Interviewer: The only tryptophan in our target, an archaeal GTP-binding protein, sits in a helix beside an exposed strand and a loop. That region is the site for an 81-residue minibinder.

The target sequence is MQIPTVKISLVGNGRVGKSSIRSMLEGTPAPNGATIGVDVGKFSDEDLKAAIFDLGGQARFQSLWNDFMKGSKLVMLVTDSSREDVERAKKIADNLQRMKGAKIIAIANKQDEANKLNATQVEKILGMKTYPMVATESTRRNAMISIIKENLTD

The starting binder is QLRFFARKFRNGAIEVAAISDSGRAVAKVPPNSKLSDDEVIDRFKRLIAKEVPDNVTVTYEILRIDGIRYVIGTLTEREDQ

The predicted pose of the binder on its target:
């Protein structure tokens, strides 16, 4: 029995922890530095098979997002939860909400650090369902998978 | 030394490709392509050939999602080779 692979895209500005989320899901070490360009990870469990497209956050690569995001069932906008980054991410959020055929959520990452907005505050600013995360803590992997599964069923 | 590029193509075999600085090359195959997996890999290999230094080996695999093919190349740099 073959479970179809679901496409999930991670978007966001640089250094917000997108690659840490991908590494958490894959069970691989996080890469050094920010992802430049596009990277792809895979993970599966008993009822989910997913490909994680980690889209580079630097401005020169944002033109690729539409080409590589197309066909995603879920798009996760990752922010480092600083007010500065959340305000910058609002522009990304507005563009994502015009997409069709994908569920769009936000991940308020780095909730273990000081001077961060909580998930409720981030949700209010971005206008989309937002979940808290600490992508560097491997114990949060099951929570991340649960967030993904919750948003793939609707 | 590894080089990064990103390029869109409209040649019927590869729609868009990028090489990341994390050692990954990713290409999206047009959904209407009739090329076999081996032919697509060969086309991608030829397209990135001048961007891949002699001391780098690329291992290719095909990922299929909803009938869309992606070519994933893993770039491995070898010392003194």
């Amino acid at each position: 029995m073959q479970i179809p692979t679901v496409k999930i895209s991670l978007v966001g500005n640089g250094r917000v922890g997108k690659s840490s989320i991908r590494s958490m899901l894959e069970g691989t070490p996080a890469p050094n530095g920010a992802t430049i360009g596009v990277d792809v990870g895979k993970f599966s469990d008993e009822d989910l098979k997913a490909a994680i497209f980690d889209l580079g956050g630097q401005a020169r690569f944002q033109s690729l997002w539409n080409d590589f995001m197309k066909g995603s069932k879920l798009v996760m906008l990752v922010t480092d939860s600083s007010r500065e980054d959340v305000e910058r991410a609002k522009k990304i959020a507005d563009n994502l909400q015009r997409m069709k055929g994908a569920k769009i959520i936000a991940i308020a990452n780095k909730q273990d650090e000081a001077n961060k907005l909580n998930a409720t505050q981030v949700e209010k600013i971005l206008g989309m369902k937002t979940y808290p995360m600490v992508a560097t803590e491997s114990t949060r992997r099951n929570a991340m998978i649960s967030i993904i599964k919750e948003n793939l069923t609707d | 030394q590894l080089r990064f590029f990103a390029r869109k193509f409209r040649n019927g075999a590869i729609e868009v490709a990028a090489i990341s600085d994390s050692g990954r090359a990713v290409a999206k195959v047009p959904p209407n392509s009739k090329l076999s997996d081996d032919e697509v890999i060969d086309r991608f290999k030829r397209l990135i050939a001048k961007e891949v230094p002699d001391n780098v080996t690329v291992t290719y695999e095909i990922l299929r999602i909803d009938g869309i093919r992606y070519v994933i190349g893993t770039l491995t740099e070898r010392e003194d080779q």

How do they meet?

Designer: The binder lays its sheet and loops across the site, from target Ile36 and Phe61 past Phe68 to Phe53. Every structure and binding effect here is computed by a predictive model, not measured.

Interviewer: Is Leu63Ile predicted to make the binder stickier?

Designer: No, about equally sticky. Binder Leu63 rests against target Phe53, whereas isoleucine only grazes target Lys42 and Ala51. Elsewhere, binder Arg24 gains a salt bridge to target Glu26, which may compensate. The starting design remains the running best.

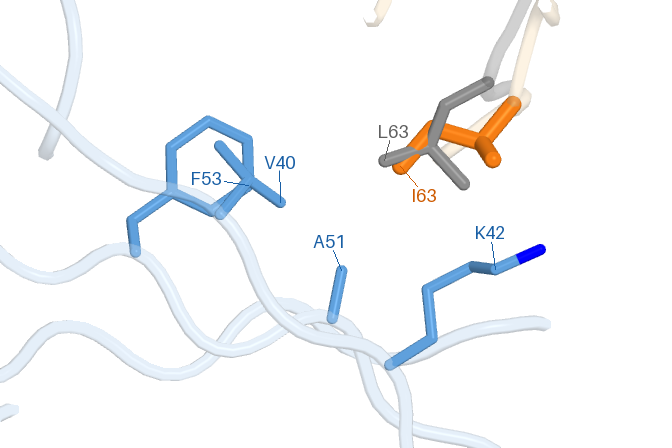
Binder Leu63Ile near target Val40, Lys42, Ala51 and Phe53, with the old side chain gray, the new one orange and target residues blue. Dashes in these pictures mark polar contacts in a single prediction; the discussion ignores those that don't recur across predictions.

Interviewer: Is predicted binding lost with Val16Leu and Asp21Met together?

Designer: No, it's gained. On the binder's second strand, leucine keeps valine's contacts with target Asp67 and Phe68 and also reaches Leu64. Loop residue 21 loses its contact with target Ile36. Binder Glu15 no longer sits near the like charge of target Asp67, though binder Lys28 loses a hydrogen bond to that residue's backbone. Fuller hydrophobic packing may help, but the mutations' effects can't be separated. Both enter the running best.

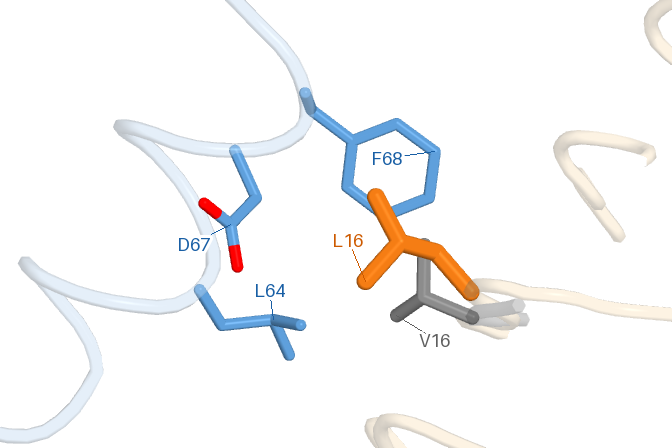
Binder Val16Leu with target Leu64, Asp67 and Phe68.

Interviewer: Categorise Phe4Gln with Glu61Arg by expected effect on affinity.

Designer: Affinity-reducing, in the model. Binder Phe4, in a loop, nestles against target Ile36, Gly37, Phe61 and Trp65; glutamine merely brushes Arg60. Binder Glu61 forms a salt bridge with target Lys42, which positively charged arginine cannot do. Either loss could be responsible, and neither mutation stays.

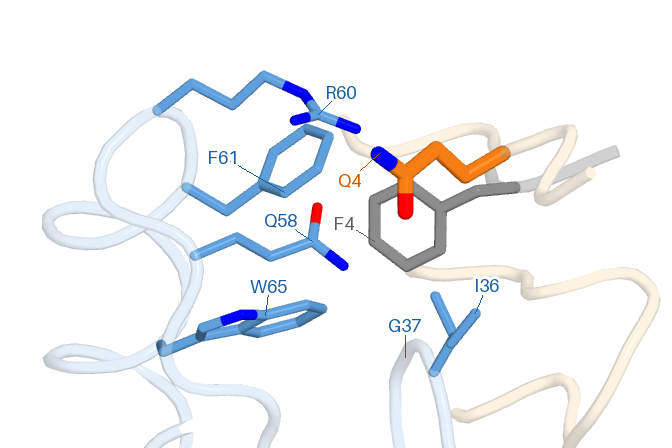
Binder Phe4Gln with target Ile36, Gly37, Arg60, Phe61 and Trp65.

Interviewer: Should the Lys8Arg mutant bind more tightly or more loosely than the running best?

Designer: More tightly, by prediction. On the binder's first strand, arginine preserves lysine's salt bridge to target Asp67 and adds a hydrogen bond to target Ser63. Its broad guanidinium group probably suits serving two partners at once. Elsewhere, binder Ala6 meets target Phe61, and binder Asp66 pairs with target Lys73. This becomes the running best.

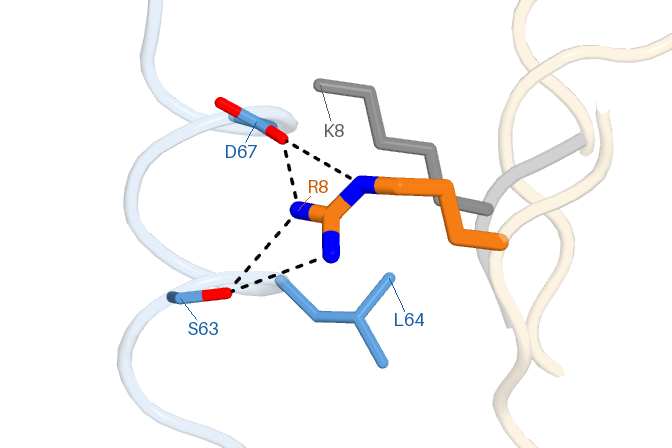
Binder Lys8Arg with target Ser63, Leu64 and Asp67.

Interviewer: How would Ala6Thr change the modelled interaction?

Designer: It would weaken it. Threonine on the first strand touches target Leu64 as well as Phe61, but binder Phe4 loses target Trp65. A branched side chain may crowd this spot and displace its neighbour. Alanine stays.

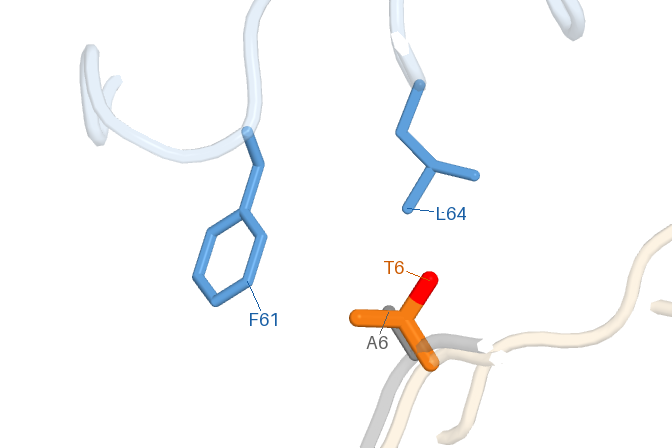
Binder Ala6Thr with target Phe61 and Leu64.

Interviewer: Does Ser22Asn make the predicted association less stable?

Designer: No, stability is about the same. The binder's loop serine hydrogen-bonds to the backbone of target Ile36, while asparagine only skims target Ala34, Thr35 and Asp39. That bond seems dispensable here. The running best is unchanged.

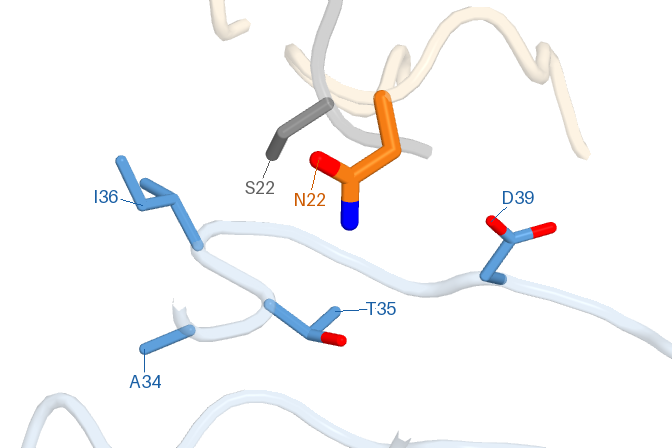
Binder Ser22Asn with target Ala34, Thr35, Ile36 and Asp39.

Interviewer: Do Phe4Pro and Ala18Ser make for a stickier binder in the model?

Designer: No, it's predicted to be about as sticky. Proline retains only target Ile36 from the phenylalanine's pocket. Serine, on the second strand, adds a hydrogen bond to the backbone of target Val38, and binder Ser20 gains one to target Asp39, but binder positions 18 and 26 lose target Phe68. Gains and losses may cancel. The pair isn't adopted.

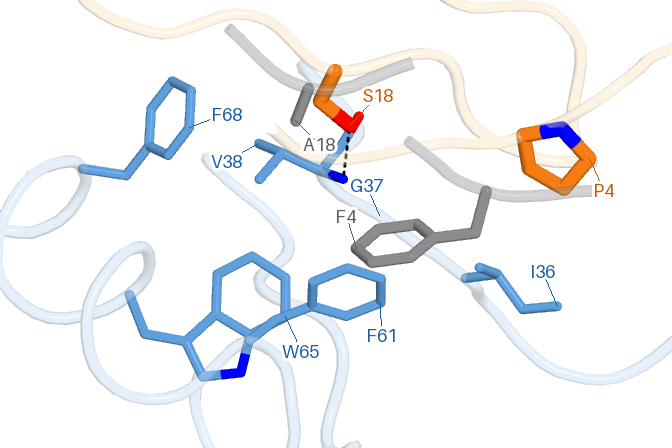
Binder Phe4Pro and Ala18Ser with target Ile36, Gly37, Val38, Phe61, Trp65 and Phe68.

Interviewer: Is binding expected to be lost with Asp66Ser?

Designer: Yes, predicted binding declines. Binder Asp66, in a loop, makes a salt bridge with target Lys73, and the short, neutral serine finds no lasting partner. The charge pair probably matters, so aspartate stays.

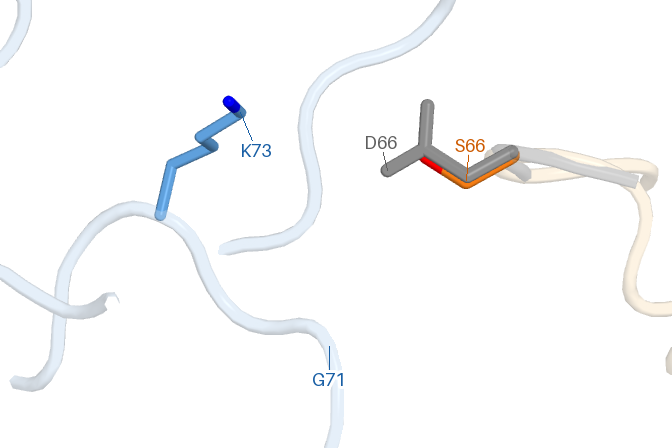
Binder Asp66Ser with target Gly71 and Lys73.

Interviewer: Where does Gly23Leu fall: predicted to enhance affinity, reduce it or leave it alone?

Designer: It's predicted to reduce it. Binder Gly23 lightly touches target Val38 and Asp39, and leucine makes no consistent contact. That explains little, though the loop may need a backbone shape that glycine adopts more easily. Glycine stays.

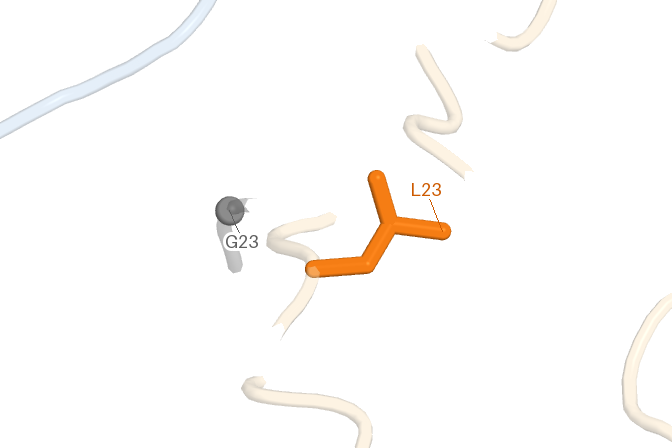
Binder Gly23Leu, with the old binder laid onto the new pose and no target residue close enough to draw.

Interviewer: With Ala18Ser alone, is the computed binding tighter or looser?

Designer: Tighter, the model says. Serine keeps alanine's packing against target Val38 and Phe68 and hydrogen-bonds to the Val38 backbone. It appears small enough to fit while offering a hydroxyl to the exposed strand. This suggests Phe4Pro cancelled its benefit earlier. Ser18 joins the running best.

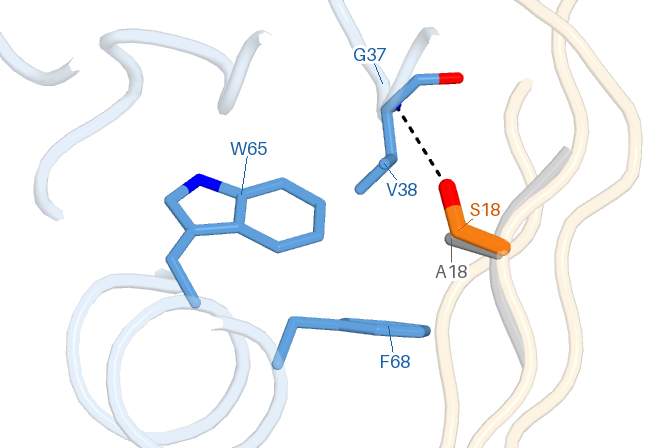
Binder Ala18Ser with target Gly37, Val38, Trp65 and Phe68.

Interviewer: What would Arg8Asn with Ile65Tyr do to the predicted interaction?

Designer: It would weaken it greatly. Binder Arg8 had engaged target Ser63, Leu64 and Asp67, while Ile65, on the fourth strand, lay against target Thr5, Lys7 and Phe53. The mutant can't be placed reliably, so its contacts are unknown. Asparagine may be too short or tyrosine too bulky. Neither is kept.

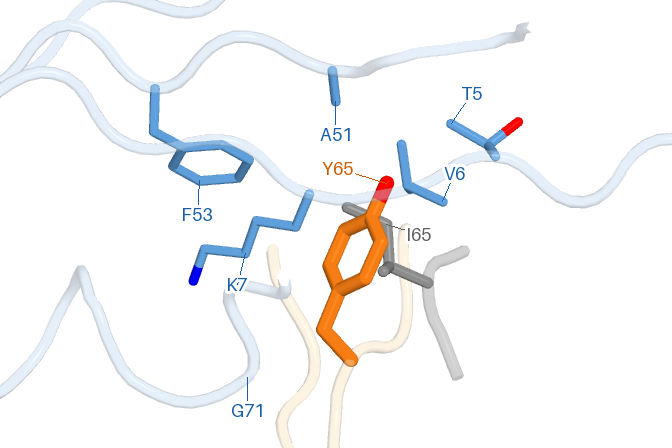
Binder Ile65Tyr with target Thr5, Val6, Lys7, Ala51, Phe53 and Gly71.

Interviewer: Do Ala6Thr and Lys28Ile destabilise the modelled complex?

Designer: Yes, association is predicted to be less stable. Light contacts become firmer ones, Thr6 with target Leu64 and Ile28, on the third strand, with target Phe68. Yet binder Phe4 loses target Trp65, and binder Arg8 loses a hydrogen bond to target Ser63 and its packing on Leu64. The new contacts seem a poor trade, and both mutations are dropped.

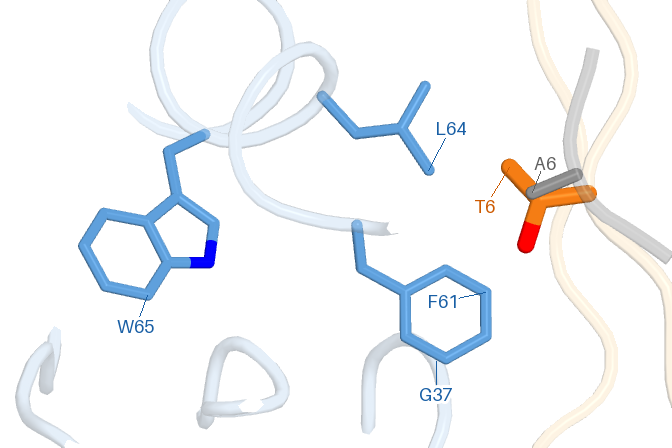
Binder Ala6Thr with target Gly37, Phe61, Leu64 and Trp65.

Interviewer: Would Leu63Met make the binder stickier, going by the prediction?

Designer: No, it comes out less sticky. Methionine leaves target Phe53 for Val40, Lys42 and Ala51. Binder Ser20 and Met21 gain contacts with target Gly37 and Ile36, while binder Ser22 and Arg24 lose hydrogen bonds to the target backbone. Isoleucine also left Phe53 without a penalty, so the loop's rearrangement is a likelier cause. Leucine stays.

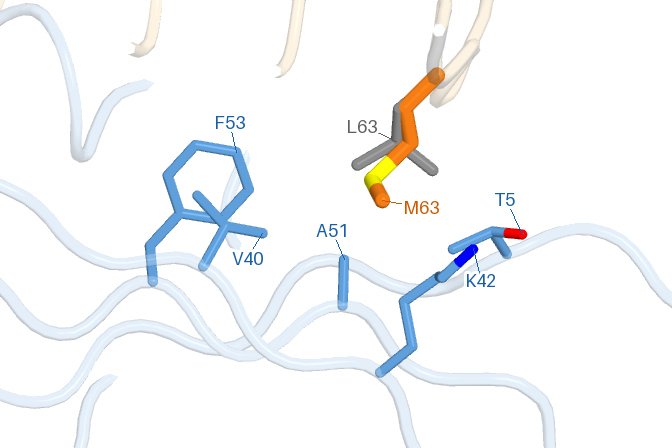
Binder Leu63Met with target Thr5, Val40, Lys42, Ala51 and Phe53.

Interviewer: Does Arg7Glu cost any predicted binding?

Designer: Yes, it declines sharply in the model. Binder Arg7 only grazes target Leu64, and glutamate has no stable contact. However, binder Arg8 loses both hydrogen bonds to target Ser63, and Phe4 loses target Trp65, though binder Lys28 regains its bond to the target Asp67 backbone. Reversing the charge may unsettle the first strand or repel nearby target Asp67. Arginine stays.

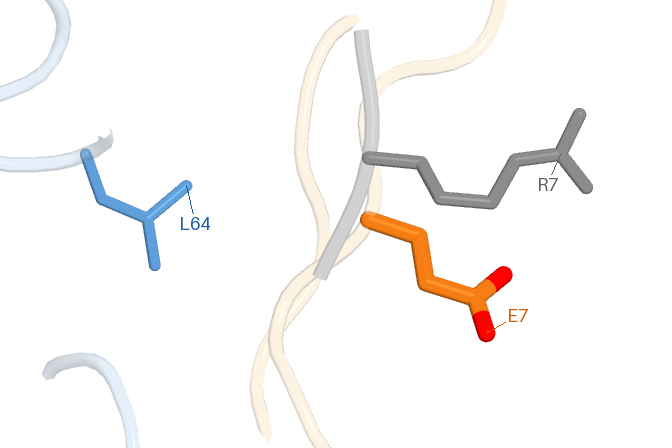
Binder Arg7Glu with target Leu64.

Interviewer: How would you classify Ala6Thr alone, now that Ser18 is present?

Designer: Strongly affinity-reducing, as computed. Alanine sits lightly against target Phe61, Leu64 and Trp65. Threonine presses on Leu64, while binder Phe4 loses Trp65, and binder Arg8 and Ser22 lose hydrogen bonds to the target backbone. Again the extra bulk appears to disturb other contacts, so it is rejected.

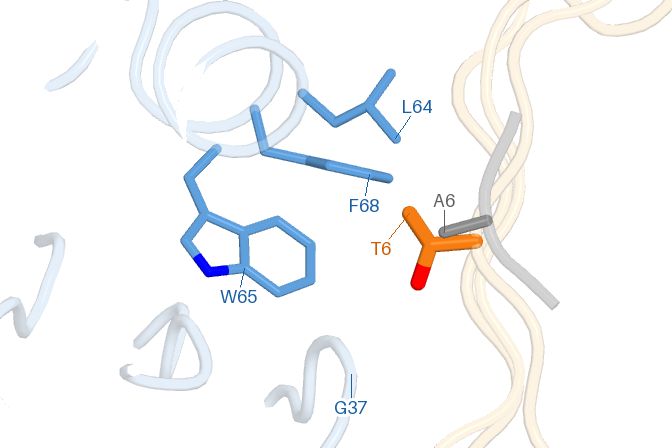
Binder Ala6Thr with target Gly37, Leu64, Trp65 and Phe68.

Interviewer: Is a mutant with binder Arg3Pro and Val40Leu expected to hold on more tightly or more loosely?

Designer: More loosely, by prediction. Neither position, one in a loop and one in the binder's helix, has a persistent target contact before or after. Still, binder Phe4 loses target Trp65, and several hydrogen bonds change partners or disappear. Any effect is presumably indirect, and the contacts don't identify its source. Neither is carried forward.

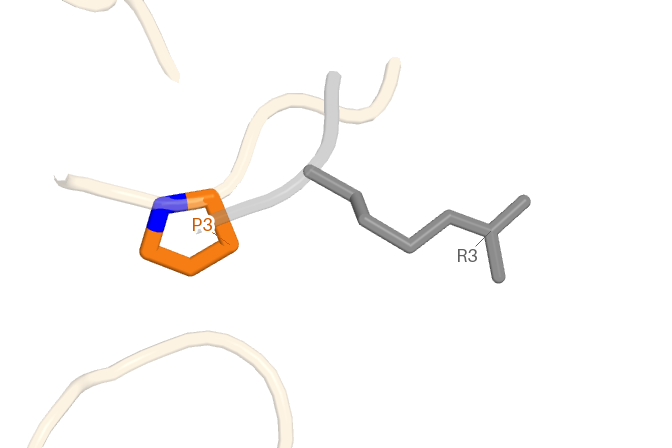
Binder Arg3Pro, with no target residue close enough to draw.

Interviewer: How would Phe5Tyr with Leu16Tyr alter the computed interaction?

Designer: It would weaken it considerably. Binder position 5 makes no regular target contact either way. Leu16 had fitted against target Leu64, Asp67 and Phe68, but tyrosine hardly reaches Phe68, and binder Phe4 and Arg8 lose contacts too. The ring may be too large for leucine's place, although Phe5Tyr could contribute. Both are discarded.

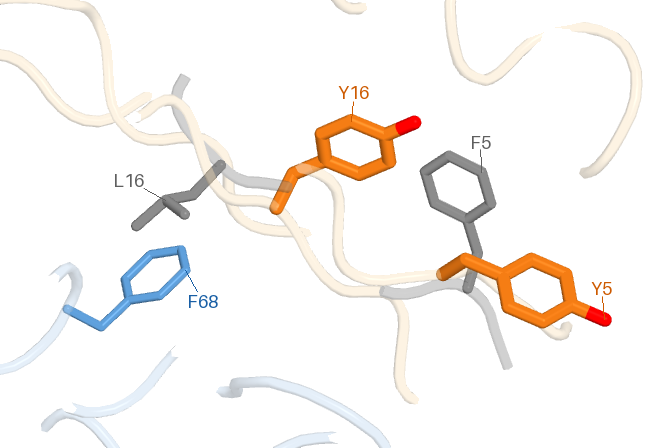
Binder Leu16Tyr and Phe5Tyr with target Phe68, the old binder laid onto the new pose.

Interviewer: Is the association expected to be less stable with Phe4Tyr and Ala6Thr?

Designer: Yes, less stable in the prediction. Tyrosine holds only target Ile36, giving up Gly37, Phe61 and Trp65. Threonine contacts target Phe61 and Leu64, and binder Arg8 loses its hydrogen bonds to target Ser63. A hydroxyl may suit that greasy pocket poorly, but Ala6Thr is unfavorable alone, so tyrosine's share is unclear. The running best stands.

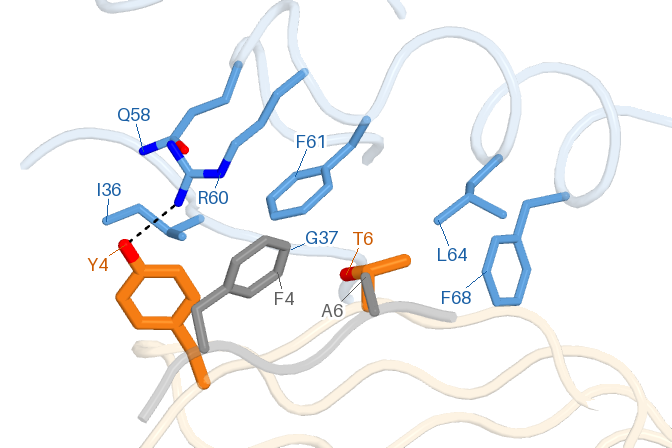
Binder Phe4Tyr and Ala6Thr with target Ile36, Gly37, Phe61, Leu64 and Phe68.

Interviewer: Does Lys28Ile by itself make the modelled binder stickier?

Designer: No, it's predicted to be less sticky. Lysine lies loosely by target Asp67 and Phe68. Isoleucine packs against Phe68, but binder Arg8 loses its hold on target Ser63 and Leu64. Removing a positive charge near Asp67, or adding a branched group there, may shift this edge of the interface. Lysine stays.

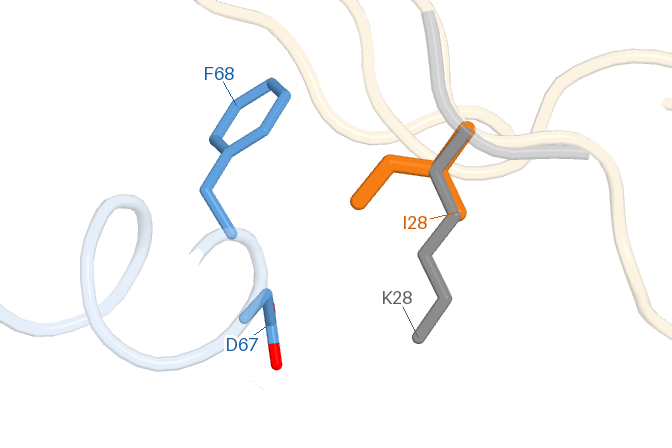
Binder Lys28Ile with target Asp67 and Phe68.

Interviewer: Which design is best overall?

Designer: The one carrying Lys8Arg, Val16Leu, Ala18Ser and Asp21Met. It is predicted to bind far better than the start, with a confidently modelled interface.

Its sequence is QLRFFARRFRNGAIELASISMSGRAVAKVPPNSKLSDDEVIDRFKRLIAKEVPDNVTVTYEILRIDGIRYVIGTLTEREDQ

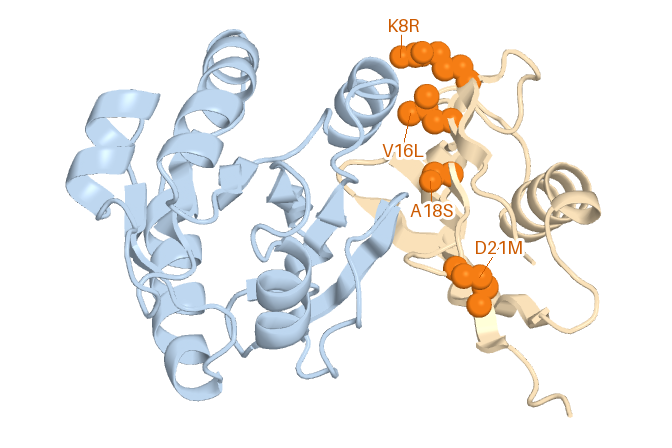
The whole final complex, with the target pale blue, the binder pale orange and side chains that differ from the start as orange spheres.

Interviewer: What does this target want from a binder?

Designer: Around the target's helix, the predictions favor phenylalanine at binder position 4 against target Ile36, Gly37, Phe61 and Trp65, and arginine at 8 spanning target Ser63 and Asp67. Leucine at 16 covers target Leu64 and Phe68, though it arrived together with Met21.

Along the target's exposed strand, they favor a small hydrogen-bonding serine at binder position 18. Binder Arg24 bonds to that strand's backbone and to target Asp39, while binder Val26 and Ile72 supply hydrophobic packing on target Val40. Further along, binder Leu63, Ile65 and Tyr70 gather around target Phe53, and the acidic Glu61 and Asp66 suit target Lys42 and Lys73. Of these, Arg24, Val26, Tyr70 and Ile72 are never varied, so their importance is inferred from contacts alone.

The predictions tolerate asparagine at binder position 22 and isoleucine at 63. They disfavor threonine at 6, glutamate at 7, leucine at 23, isoleucine at 28, methionine at 63 and serine at 66. Above all, they argue against adding local packing at the expense of the contacts made by binder Phe4 and Arg8.